The surface covered by this antibody Fv lay on a response regulator from Pseudomonas, where helices and neighbouring loops presented aliphatic side chains and a tryptophan among acidic, basic and polar residues. All structures and outcomes described here were computed, with no affinity measurements behind them.

Target sequence: MTDLVPASATSPPNVLIVEDESMIRELLTLYLEDWGACVTAVASADEGRDEILSRNWSLLLSDVQTPGVLNGVDLAWITSQQKPQTRIIVMSGYYEFAGRVLPEGAVFLPKPWPLTRLNEIITGELAKAVKVECTLAK

Starting design: VH: QVQLVQSGAEVKKPGASVKVSCKAFGYTFTGYKIHWVRQAPGQGLEWVGWINPGDGATNYAQKFQGRVTMTRDTSISTAYMELSRLRSDDTAVYYCARFDMMYGRFDIWGQGTMVTVSS VL: DIQMTQSPSSVSASVGDRVTIACRASESIKKDLNWYQQRPGKAPQLLIYAADKLQSGVPSRFSGSGSGTDFTLTINSLQPEDFATYYCQQVYKYPLTFGGGTKLEIK

The two are predicted to dock like this:
Amino acid sequence: MTDLVPASATSPPNVLIVEDESMIRELLTLYLEDWGACVTAVASADEGRDEILSRNWSLLLSDVQTPGVLNGVDLAWITSQQKPQTRIIVMSGYYEFAGRVLPEGAVFLPKPWPLTRLNEIITGELAKAVKVECTLAK
Amino acid sequence: QVQLVQSGAEVKKPGASVKVSCKAFGYTFTGYKIHWVRQAPGQGLEWVGWINPGDGATNYAQKFQGRVTMTRDTSISTAYMELSRLRSDDTAVYYCARFDMMYGRFDIWGQGTMVTVSS
Amino acid sequence: DIQMTQSPSSVSASVGDRVTIACRASESIKKDLNWYQQRPGKAPQLLIYAADKLQSGVPSRFSGSGSGTDFTLTINSLQPEDFATYYCQQVYKYPLTFGGGTKLEIK
Repeated sequence: MTDLVPASATSPPNVLIVEDESMIRELLTLYLEDWGACVTAVASADEGRDEILSRNWSLLLSDVQTPGVLNGVDLAWITSQQKPQTRIIVMSGYYEFAGRVLPEGAVFLPKPWPLTRLNEIITGELAKAVKVECTLAK
Repeated sequence: QVQLVQSGAEVKKPGASVKVSCKAFGYTFTGYKIHWVRQAPGQGLEWVGWINPGDGATNYAQKFQGRVTMTRDTSISTAYMELSRLRSDDTAVYYCARFDMMYGRFDIWGQGTMVTVSS
Repeated sequence: DIQMTQSPSSVSASVGDRVTIACRASESIKKDLNWYQQRPGKAPQLLIYAADKLQSGVPSRFSGSGSGTDFTLTINSLQPEDFATYYCQQVYKYPLTFGGGTKLEIK
């Protein structure tokens, strides 16, 4: 009994990052790849919606303010409705977030965040995540 | 069936305010932003702004900033647009439309409310 | 702001004709373009979204194409009910903007 490993426990988590600043986007990508995740990173919540609709994800990590017509709060609600197993972390400054409502179970990560806080939040959420097989974008 | 039903036509004097209502039927009201679009007689379509009925957040076109207020009452699935300090070039049909953010489209429109501003 | 320019402003055509309407954005909007039909005295109705995707319930004689800045609505085999005004709309960034419209009239 103790030697059984569920098949899904060996799959790396499939993570979507939405962040418009290219240096922060690359930092988050490298961090999560070091963690062992398969990462797709996009610059806007509009692009994030397209990715959410096209395949399954273990985790969405999204900034609130991004270019386009959607923001990270809109994307969180799309994700909770279309991919209810996807864990959701939303990054925002306090004033950007004030008065906003996130889907149940979504986690707010206030800016600025030191890497130790980021690590704690991401690790906690990935521990709850259903493992989703990495799929190559076409 | 999914629809948006707007309040009836209004005639106003310059300097007055108007408040148009938009009642949603057949879907979860708080799940979709409501946009407002106007059309002056014989003219094209002009975006006014939106409200998110879920949290009351709004976004107004710059042209209307300071004169438009969008609100909602979730208990009766109704959105409102109030336009103040009316002038004759505000004469238009005002439409509410449901924005489907999944596909980036206005899939349901209200029937329109004619607002006439004349002295 | 993104200006949307439609051409022509009006078209005269006969039933059975093929009609093409152009829409140009002042900057790239990728495929974030919608087409609407408006009959006199009625609200606009969605025909095409995401540049080329047909809305449910819209006849297959309508089609859209384009990406970036240049977009086209095509009506194959024009029917009597197609005489209306057509608008393009970008949904790429705020403020949302519409083309000036193309009025399709019976010849």

Residues were numbered sequentially along each chain, not by an antibody convention. In the starting model, CDR-H3 lay against the target's Arg49, Leu53, Leu70, Asp74, Ile78 and Gln82, while CDR-H1 reached Asp74 and CDR-H2 reached Val101. Light-chain Tyr94 rested on target Val69 and hydrogen-bonded to its backbone, light-chain Lys30 paired with target Glu47, and light-chain Asp32 sat near the like-charged target Asp46. Each round was made from, and compared with, the best design so far, called the reference.

Round 1 put asparagine in place of heavy-chain Asp55, which rested against target Val101 from CDR-H2, and threonine in place of light-chain Leu96, which grazed target Val69 from CDR-L3. The predicted effect was strongly negative, and the starting design remained the reference. The variant could not be placed reliably on the target. Either the lost charge or the smaller, more polar light-chain residue may have been responsible.

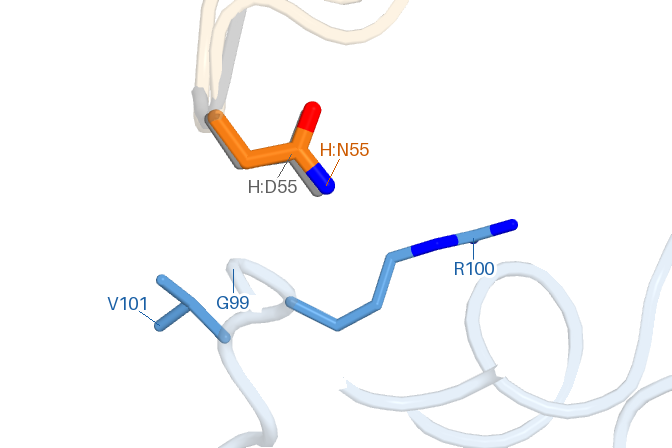
Asparagine in place of heavy-chain Asp55 is overlaid on the reference pose, with the old side chain gray, the new one orange, and target Gly99, Arg100 and Val101 blue. The close-ups each come from a single predicted structure, whose polar contacts are dashed; the text goes by what most predictions agree on, which may be fewer bonds.

Round 2 tried methionine in place of heavy-chain Lys33, a CDR-H1 residue that formed a salt bridge with target Asp74. The swap had a large negative predicted effect and was dropped. No dependable model of the complex emerged. Methionine has much of lysine's length and flexibility but no charge, which suggested that the ion pair mattered.

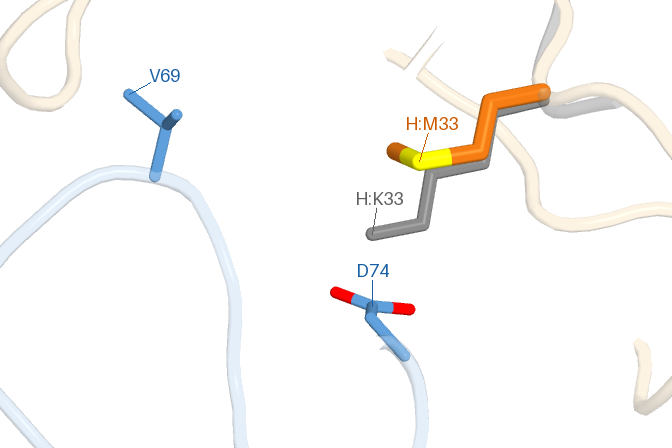
Methionine in place of heavy-chain Lys33 is overlaid on the reference pose beside target Val69 and Asp74.

Round 3 combined asparagine in place of heavy-chain Met102 with alanine in place of light-chain Leu96. The CDR-H3 methionine had lain against target Leu53 and Gln82, and the leucine had brushed target Val69. The prediction was sharply negative, and neither swap was kept. The binding geometry became uncertain. Both swaps removed nonpolar bulk, a plausible cost that could not be apportioned between them.

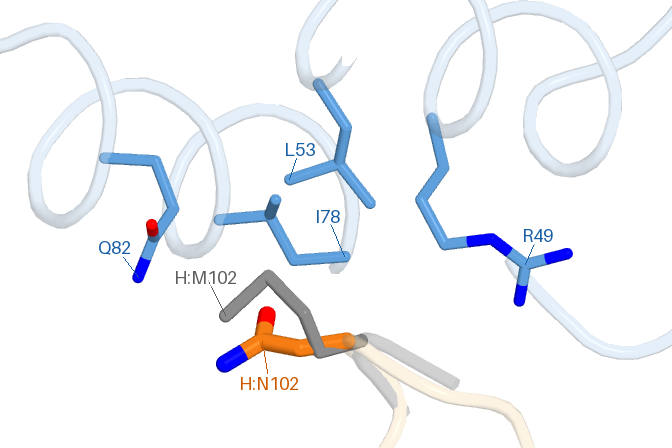
Asparagine in place of heavy-chain Met102 is overlaid on the reference pose with target Arg49, Leu53, Ile78 and Gln82.

In round 4, alanine stood in place of heavy-chain Met101, which nestled against target Leu70, Asp74 and Ile78 and hydrogen-bonded through its backbone to target Arg49. The predicted effect was strongly negative, so methionine stayed. Alanine preserved the backbone bond but none of the packing, probably because a methyl group could not reach across this largely nonpolar patch.

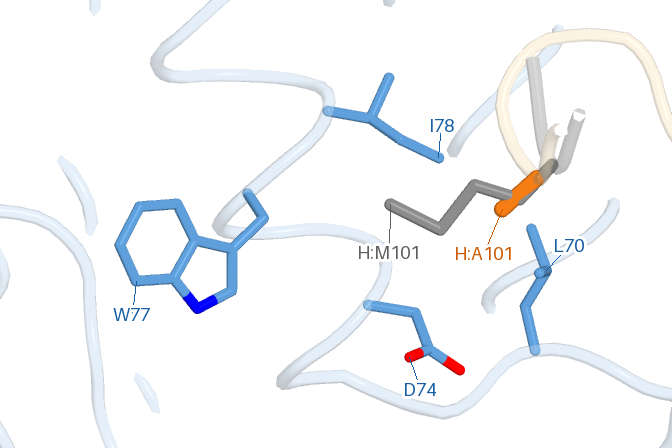
Alanine in place of heavy-chain Met101 is shown with target Leu70, Asp74, Trp77 and Ile78.

Round 5 introduced leucine in place of heavy-chain Gly104, a CDR-H3 residue in only marginal contact with target Arg49. The predicted effect was positive, and this variant became the reference. The leucine settled against target Arg49, Val69 and Leu70. Elsewhere, heavy-chain Asp55 gained packing and a salt bridge with target Arg100, and the backbone of heavy-chain Met102 gained a hydrogen bond to target Arg49. Covering nonpolar surface that glycine had left open was the likely benefit, perhaps aided by those adjustments.

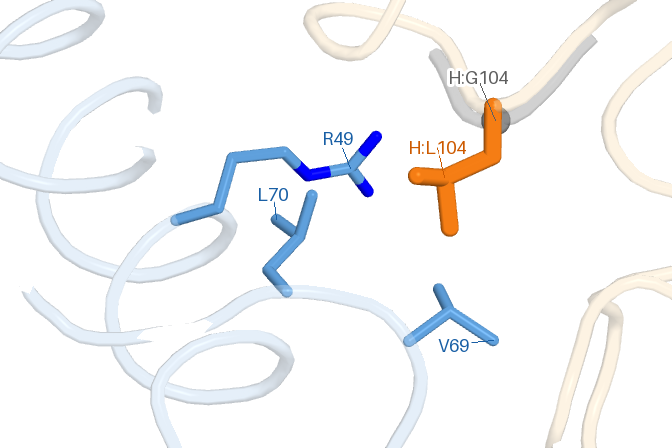
Leucine in place of heavy-chain Gly104 is shown with target Arg49, Val69 and Leu70.

Round 6 paired asparagine in place of heavy-chain Asp55, now salt-bridged to target Arg100, with proline in place of light-chain Tyr92, which skimmed target Asp46, Gly68 and Val69. Together they had a strongly negative predicted effect and were discarded. The model gave no trustworthy placement. Asparagine could not sustain an ion pair, and proline may have distorted CDR-L3. The swap shared with round 1 cast suspicion on losing the aspartate, but neither round isolated it.

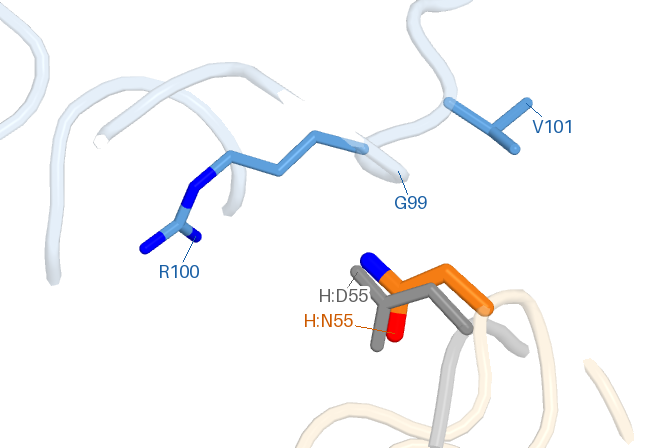
Asparagine in place of heavy-chain Asp55 appears beside target Gly99, Arg100 and Val101.

Round 7 set phenylalanine in place of heavy-chain Lys33, the partner of target Asp74. A large negative effect was predicted, and the reference stood. The complex could not be modelled with confidence. A rigid, uncharged ring was presumably a poor substitute for an amine next to a carboxylate.

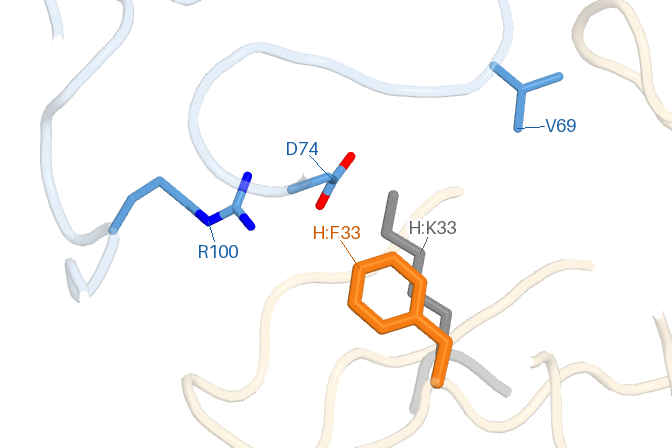
Phenylalanine in place of heavy-chain Lys33 is shown with target Val69, Asp74 and Arg100.

Round 8 used serine in place of heavy-chain Asn52, which lightly touched target Asp74 and Arg100 from CDR-H2. The predicted effect was neutral, and the swap was not carried forward. Serine made no persistent contact with the target, although heavy-chain Asp55 regained its packing against target Val101. The asparagine's glancing contacts apparently contributed little.

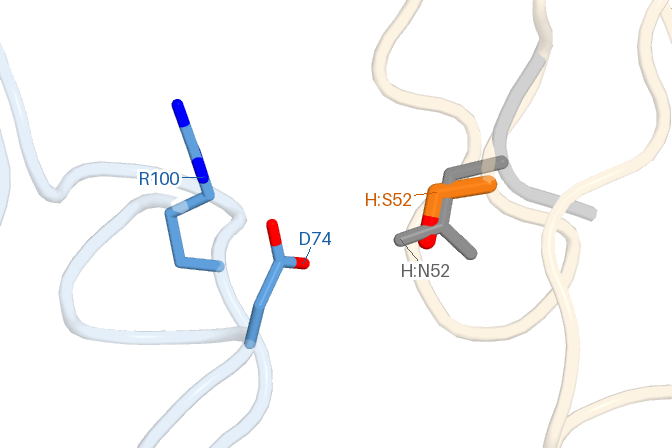
Serine in place of heavy-chain Asn52 appears with target Asp74 and Arg100.

In round 9, arginine went in place of light-chain Lys93, a CDR-L3 residue that just reached target Val69. The prediction was essentially unchanged, and lysine was retained. Arginine only brushed target Gly68 and Val69, so exchanging one long cation for another beside this uncharged stretch probably altered little.

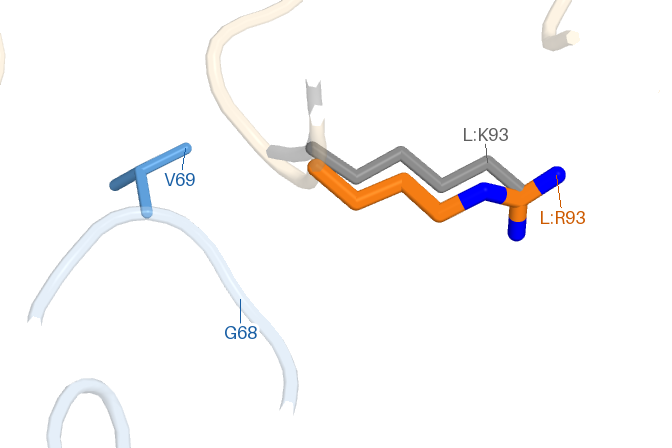
Arginine in place of light-chain Lys93 is shown with target Gly68 and Val69.

Round 10 put threonine in place of light-chain Val91, also in faint contact with target Val69. With a negligible predicted effect, the swap was set aside. Threonine made the same faint contact, consistent with its similar branched shape and a hydroxyl that found no partner on the target.

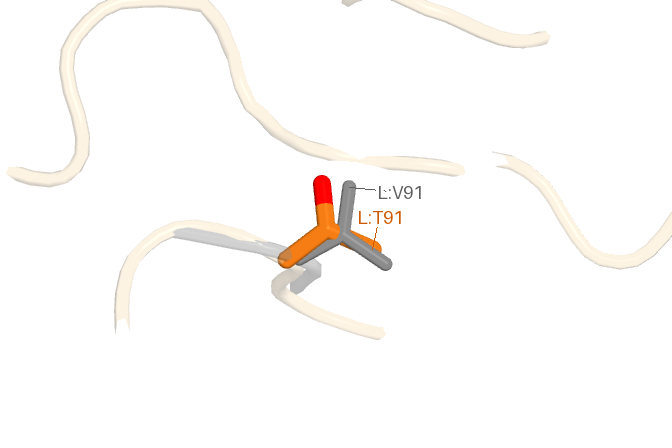
Threonine in place of light-chain Val91 is shown with no target residue near enough to be drawn.

Round 11 tested threonine in place of heavy-chain Lys33, which bridged to target Asp74. The predicted effect was strongly negative, and lysine stayed. Threonine held no stable contact with the target, and heavy-chain Met102 lost the packing against target Ile78 that it had in the reference. A short, neutral side chain seemed unable to reach the aspartate, despite being polar.

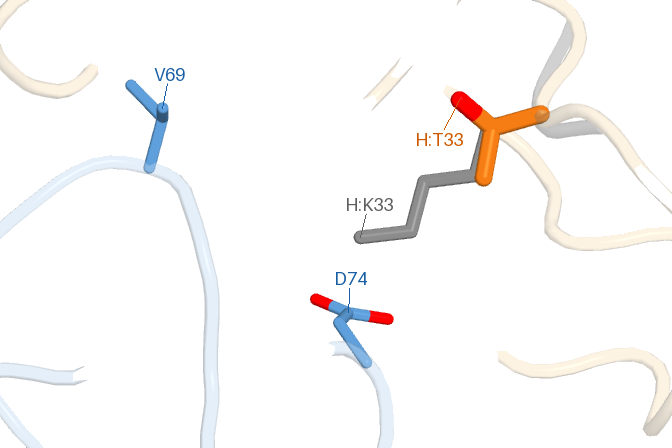
Threonine in place of heavy-chain Lys33 appears beside target Val69 and Asp74.

Round 12 had isoleucine in place of heavy-chain Lys33, at the same salt bridge to target Asp74. The prediction was negative by a wide margin, leaving the reference as it was. No reliable bound arrangement was obtained. A branched hydrocarbon would have left the target's carboxylate without a partner, the likely source of the penalty.

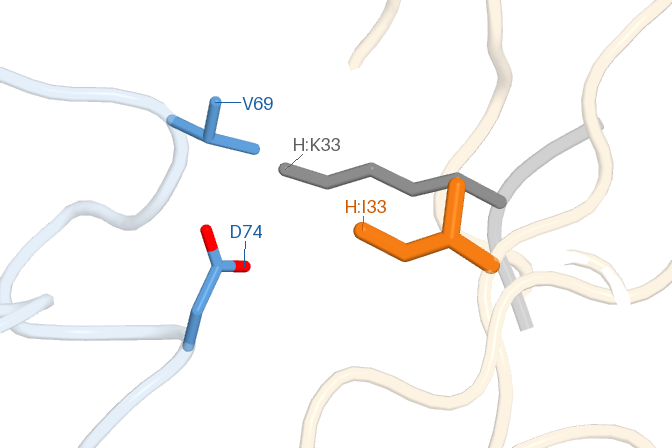
Isoleucine in place of heavy-chain Lys33 is shown with target Val69 and Asp74.

Round 13 introduced valine in place of heavy-chain Gly54, a CDR-H2 position with no lasting target contact. The swap had a positive predicted effect and joined heavy-chain Leu104 in the reference. Valine lay against target Trp77, while the adjacent heavy-chain Asp55 gained packing on target Val101 and a hydrogen bond to its backbone. The compact nonpolar group probably helped by covering part of the indole ring, and may also have seated the loop more favorably.

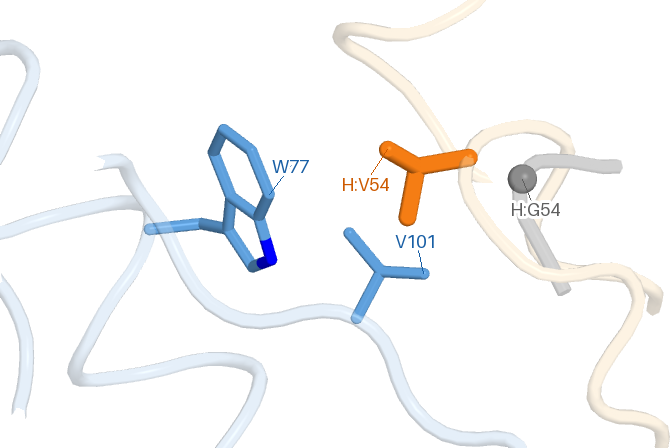
Valine in place of heavy-chain Gly54 is shown with target Trp77 and Val101.

Round 14 combined proline in place of heavy-chain Met101 with alanine in place of heavy-chain Met102. The former methionine had contacted target Leu70, Asp74 and Ile78, and the latter target Leu53, Ile78 and Gln82. The predicted effect was strongly negative, and both methionines were retained. Proline reached only target Ile78, and alanine offered just a backbone hydrogen bond to target Arg49. Heavy-chain Val54 gained contact with target Val101, but heavy-chain Asp55 lost its salt bridge to target Arg100 and its hydrogen bond to target Val101, and heavy-chain Ala57 no longer rested on that arginine. Reduced CDR-H3 packing, possibly compounded by proline's rigidity, appeared to unsettle CDR-H2 as well.

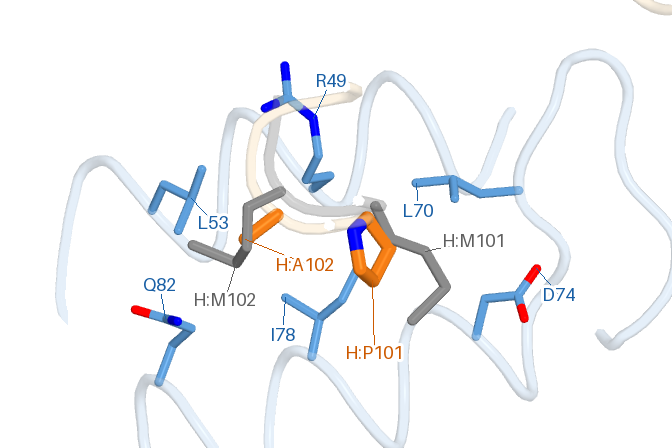
Proline and alanine in place of heavy-chain Met101 and Met102 appear with target Arg49, Leu53, Leu70, Asp74, Ile78 and Gln82.

Round 15 put arginine in place of heavy-chain Gly31, which grazed target Gln81 from CDR-H1, and phenylalanine in place of heavy-chain Asn52, which skimmed target Asp74 and Arg100. The prediction was positive, and both swaps entered the reference. Arginine lay along target Trp77 and Gln81, and phenylalanine also met that tryptophan. Fuller burial of the indole was the likely explanation, though neither swap could be credited alone.

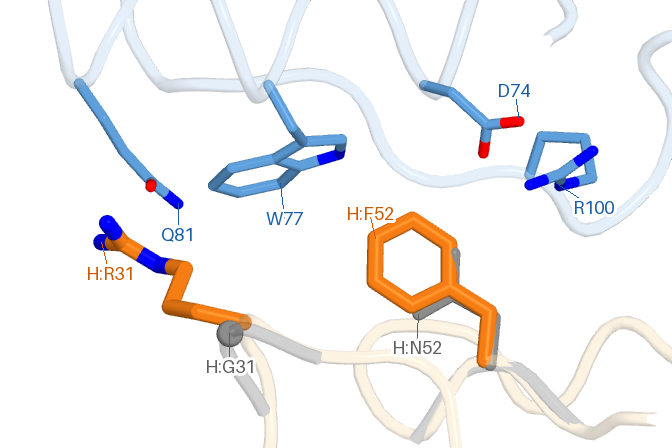
Arginine and phenylalanine in place of heavy-chain Gly31 and Asn52 appear with target Asp74, Trp77, Gln81 and Arg100.

Round 16 tried threonine in place of heavy-chain Arg31, which leaned on target Trp77 and Gln81. The predicted effect was neutral, and arginine remained. Threonine kept contact with the tryptophan and hydrogen-bonded to the glutamine, suggesting that this position required neither a positive charge nor a long side chain.

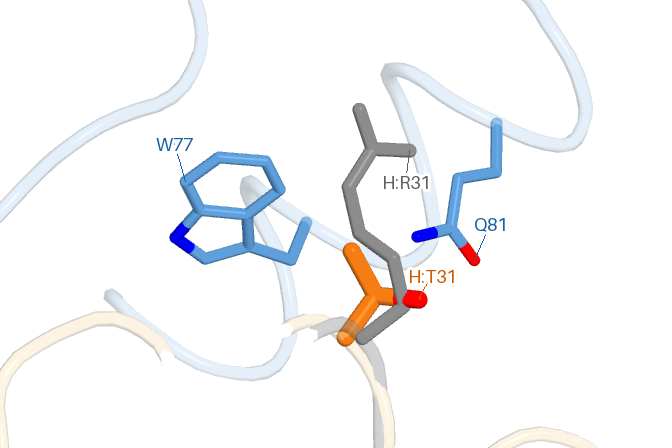
Threonine in place of heavy-chain Arg31 is shown with target Trp77 and Gln81.

Round 17 set tyrosine in place of heavy-chain Lys33, still paired with target Asp74. A negative effect was predicted, and the swap was not kept. Tyrosine lay against the aspartate and hydrogen-bonded to it. Heavy-chain Val54 gained contact with target Val101, while heavy-chain Met101 lost its packing on target Leu70. The neutral hydrogen bond may have partly replaced the salt bridge, which would fit a milder penalty than the other swaps here incurred, although those were made on earlier references.

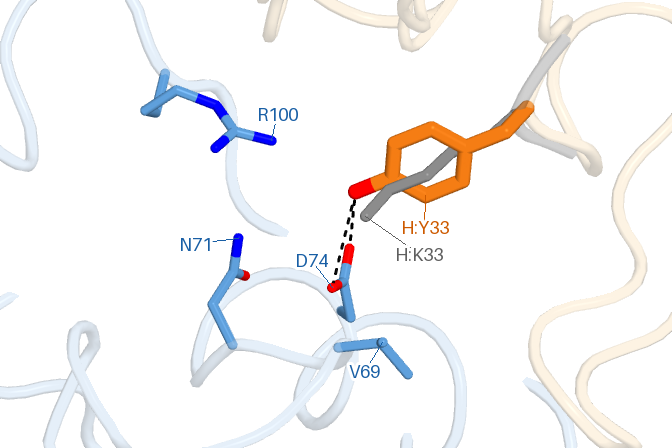
Tyrosine in place of heavy-chain Lys33 is shown with target Val69, Asn71, Asp74 and Arg100.

The best design overall was the reference from round 15, carrying heavy-chain Arg31, Phe52, Val54 and Leu104 with an unchanged light chain. Relative to the start, the combined predicted effect was strongly positive, and the interface was modelled with confidence.

Final design: VH: QVQLVQSGAEVKKPGASVKVSCKAFGYTFTRYKIHWVRQAPGQGLEWVGWIFPVDGATNYAQKFQGRVTMTRDTSISTAYMELSRLRSDDTAVYYCARFDMMYLRFDIWGQGTMVTVSS VL: DIQMTQSPSSVSASVGDRVTIACRASESIKKDLNWYQQRPGKAPQLLIYAADKLQSGVPSRFSGSGSGTDFTLTINSLQPEDFATYYCQQVYKYPLTFGGGTKLEIK

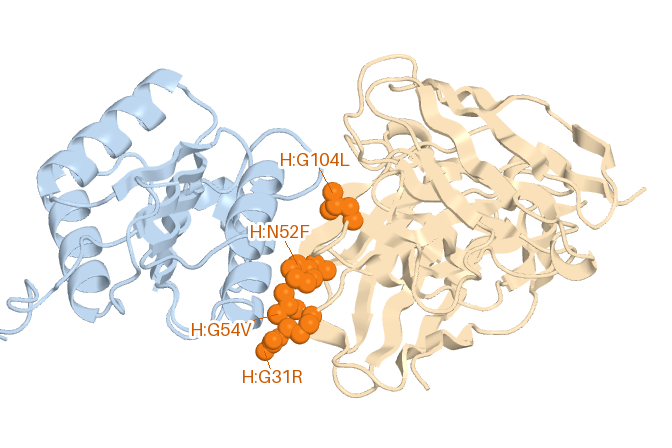
The whole final complex is shown with the target pale blue, the binder pale orange, and side chains that differ from the start as orange spheres.

Taken together, the predictions favored an interface led by the heavy chain, with a charged anchor amid nonpolar packing. The anchor was heavy-chain Lys33 opposite target Asp74, and none of the neutral replacements matched it. In CDR-H3, they favored sizeable hydrophobic side chains: heavy-chain Met101 over target Leu70 and Ile78, heavy-chain Leu104 over target Val69 and Leu70, and probably heavy-chain Met102 against target Leu53, although it was never swapped alone. They also favored surrounding target Trp77, with valine at heavy-chain position 54 and, on joint evidence, phenylalanine at 52 and arginine at 31, where threonine served about as well. Heavy-chain Asp55 facing target Arg100 appeared worth keeping, again on the evidence of paired swaps only.

Light-chain Tyr94 contacted target Val69 in both the starting and final models but was never varied, while conservative swaps at light-chain positions 91 and 93 made little predicted difference. The changes to avoid, according to the predictions, were removing the charge opposite target Asp74 and shortening the CDR-H3 methionines, and, less certainly, neutralizing heavy-chain Asp55, shrinking light-chain Leu96 or introducing proline into either CDR3 loop.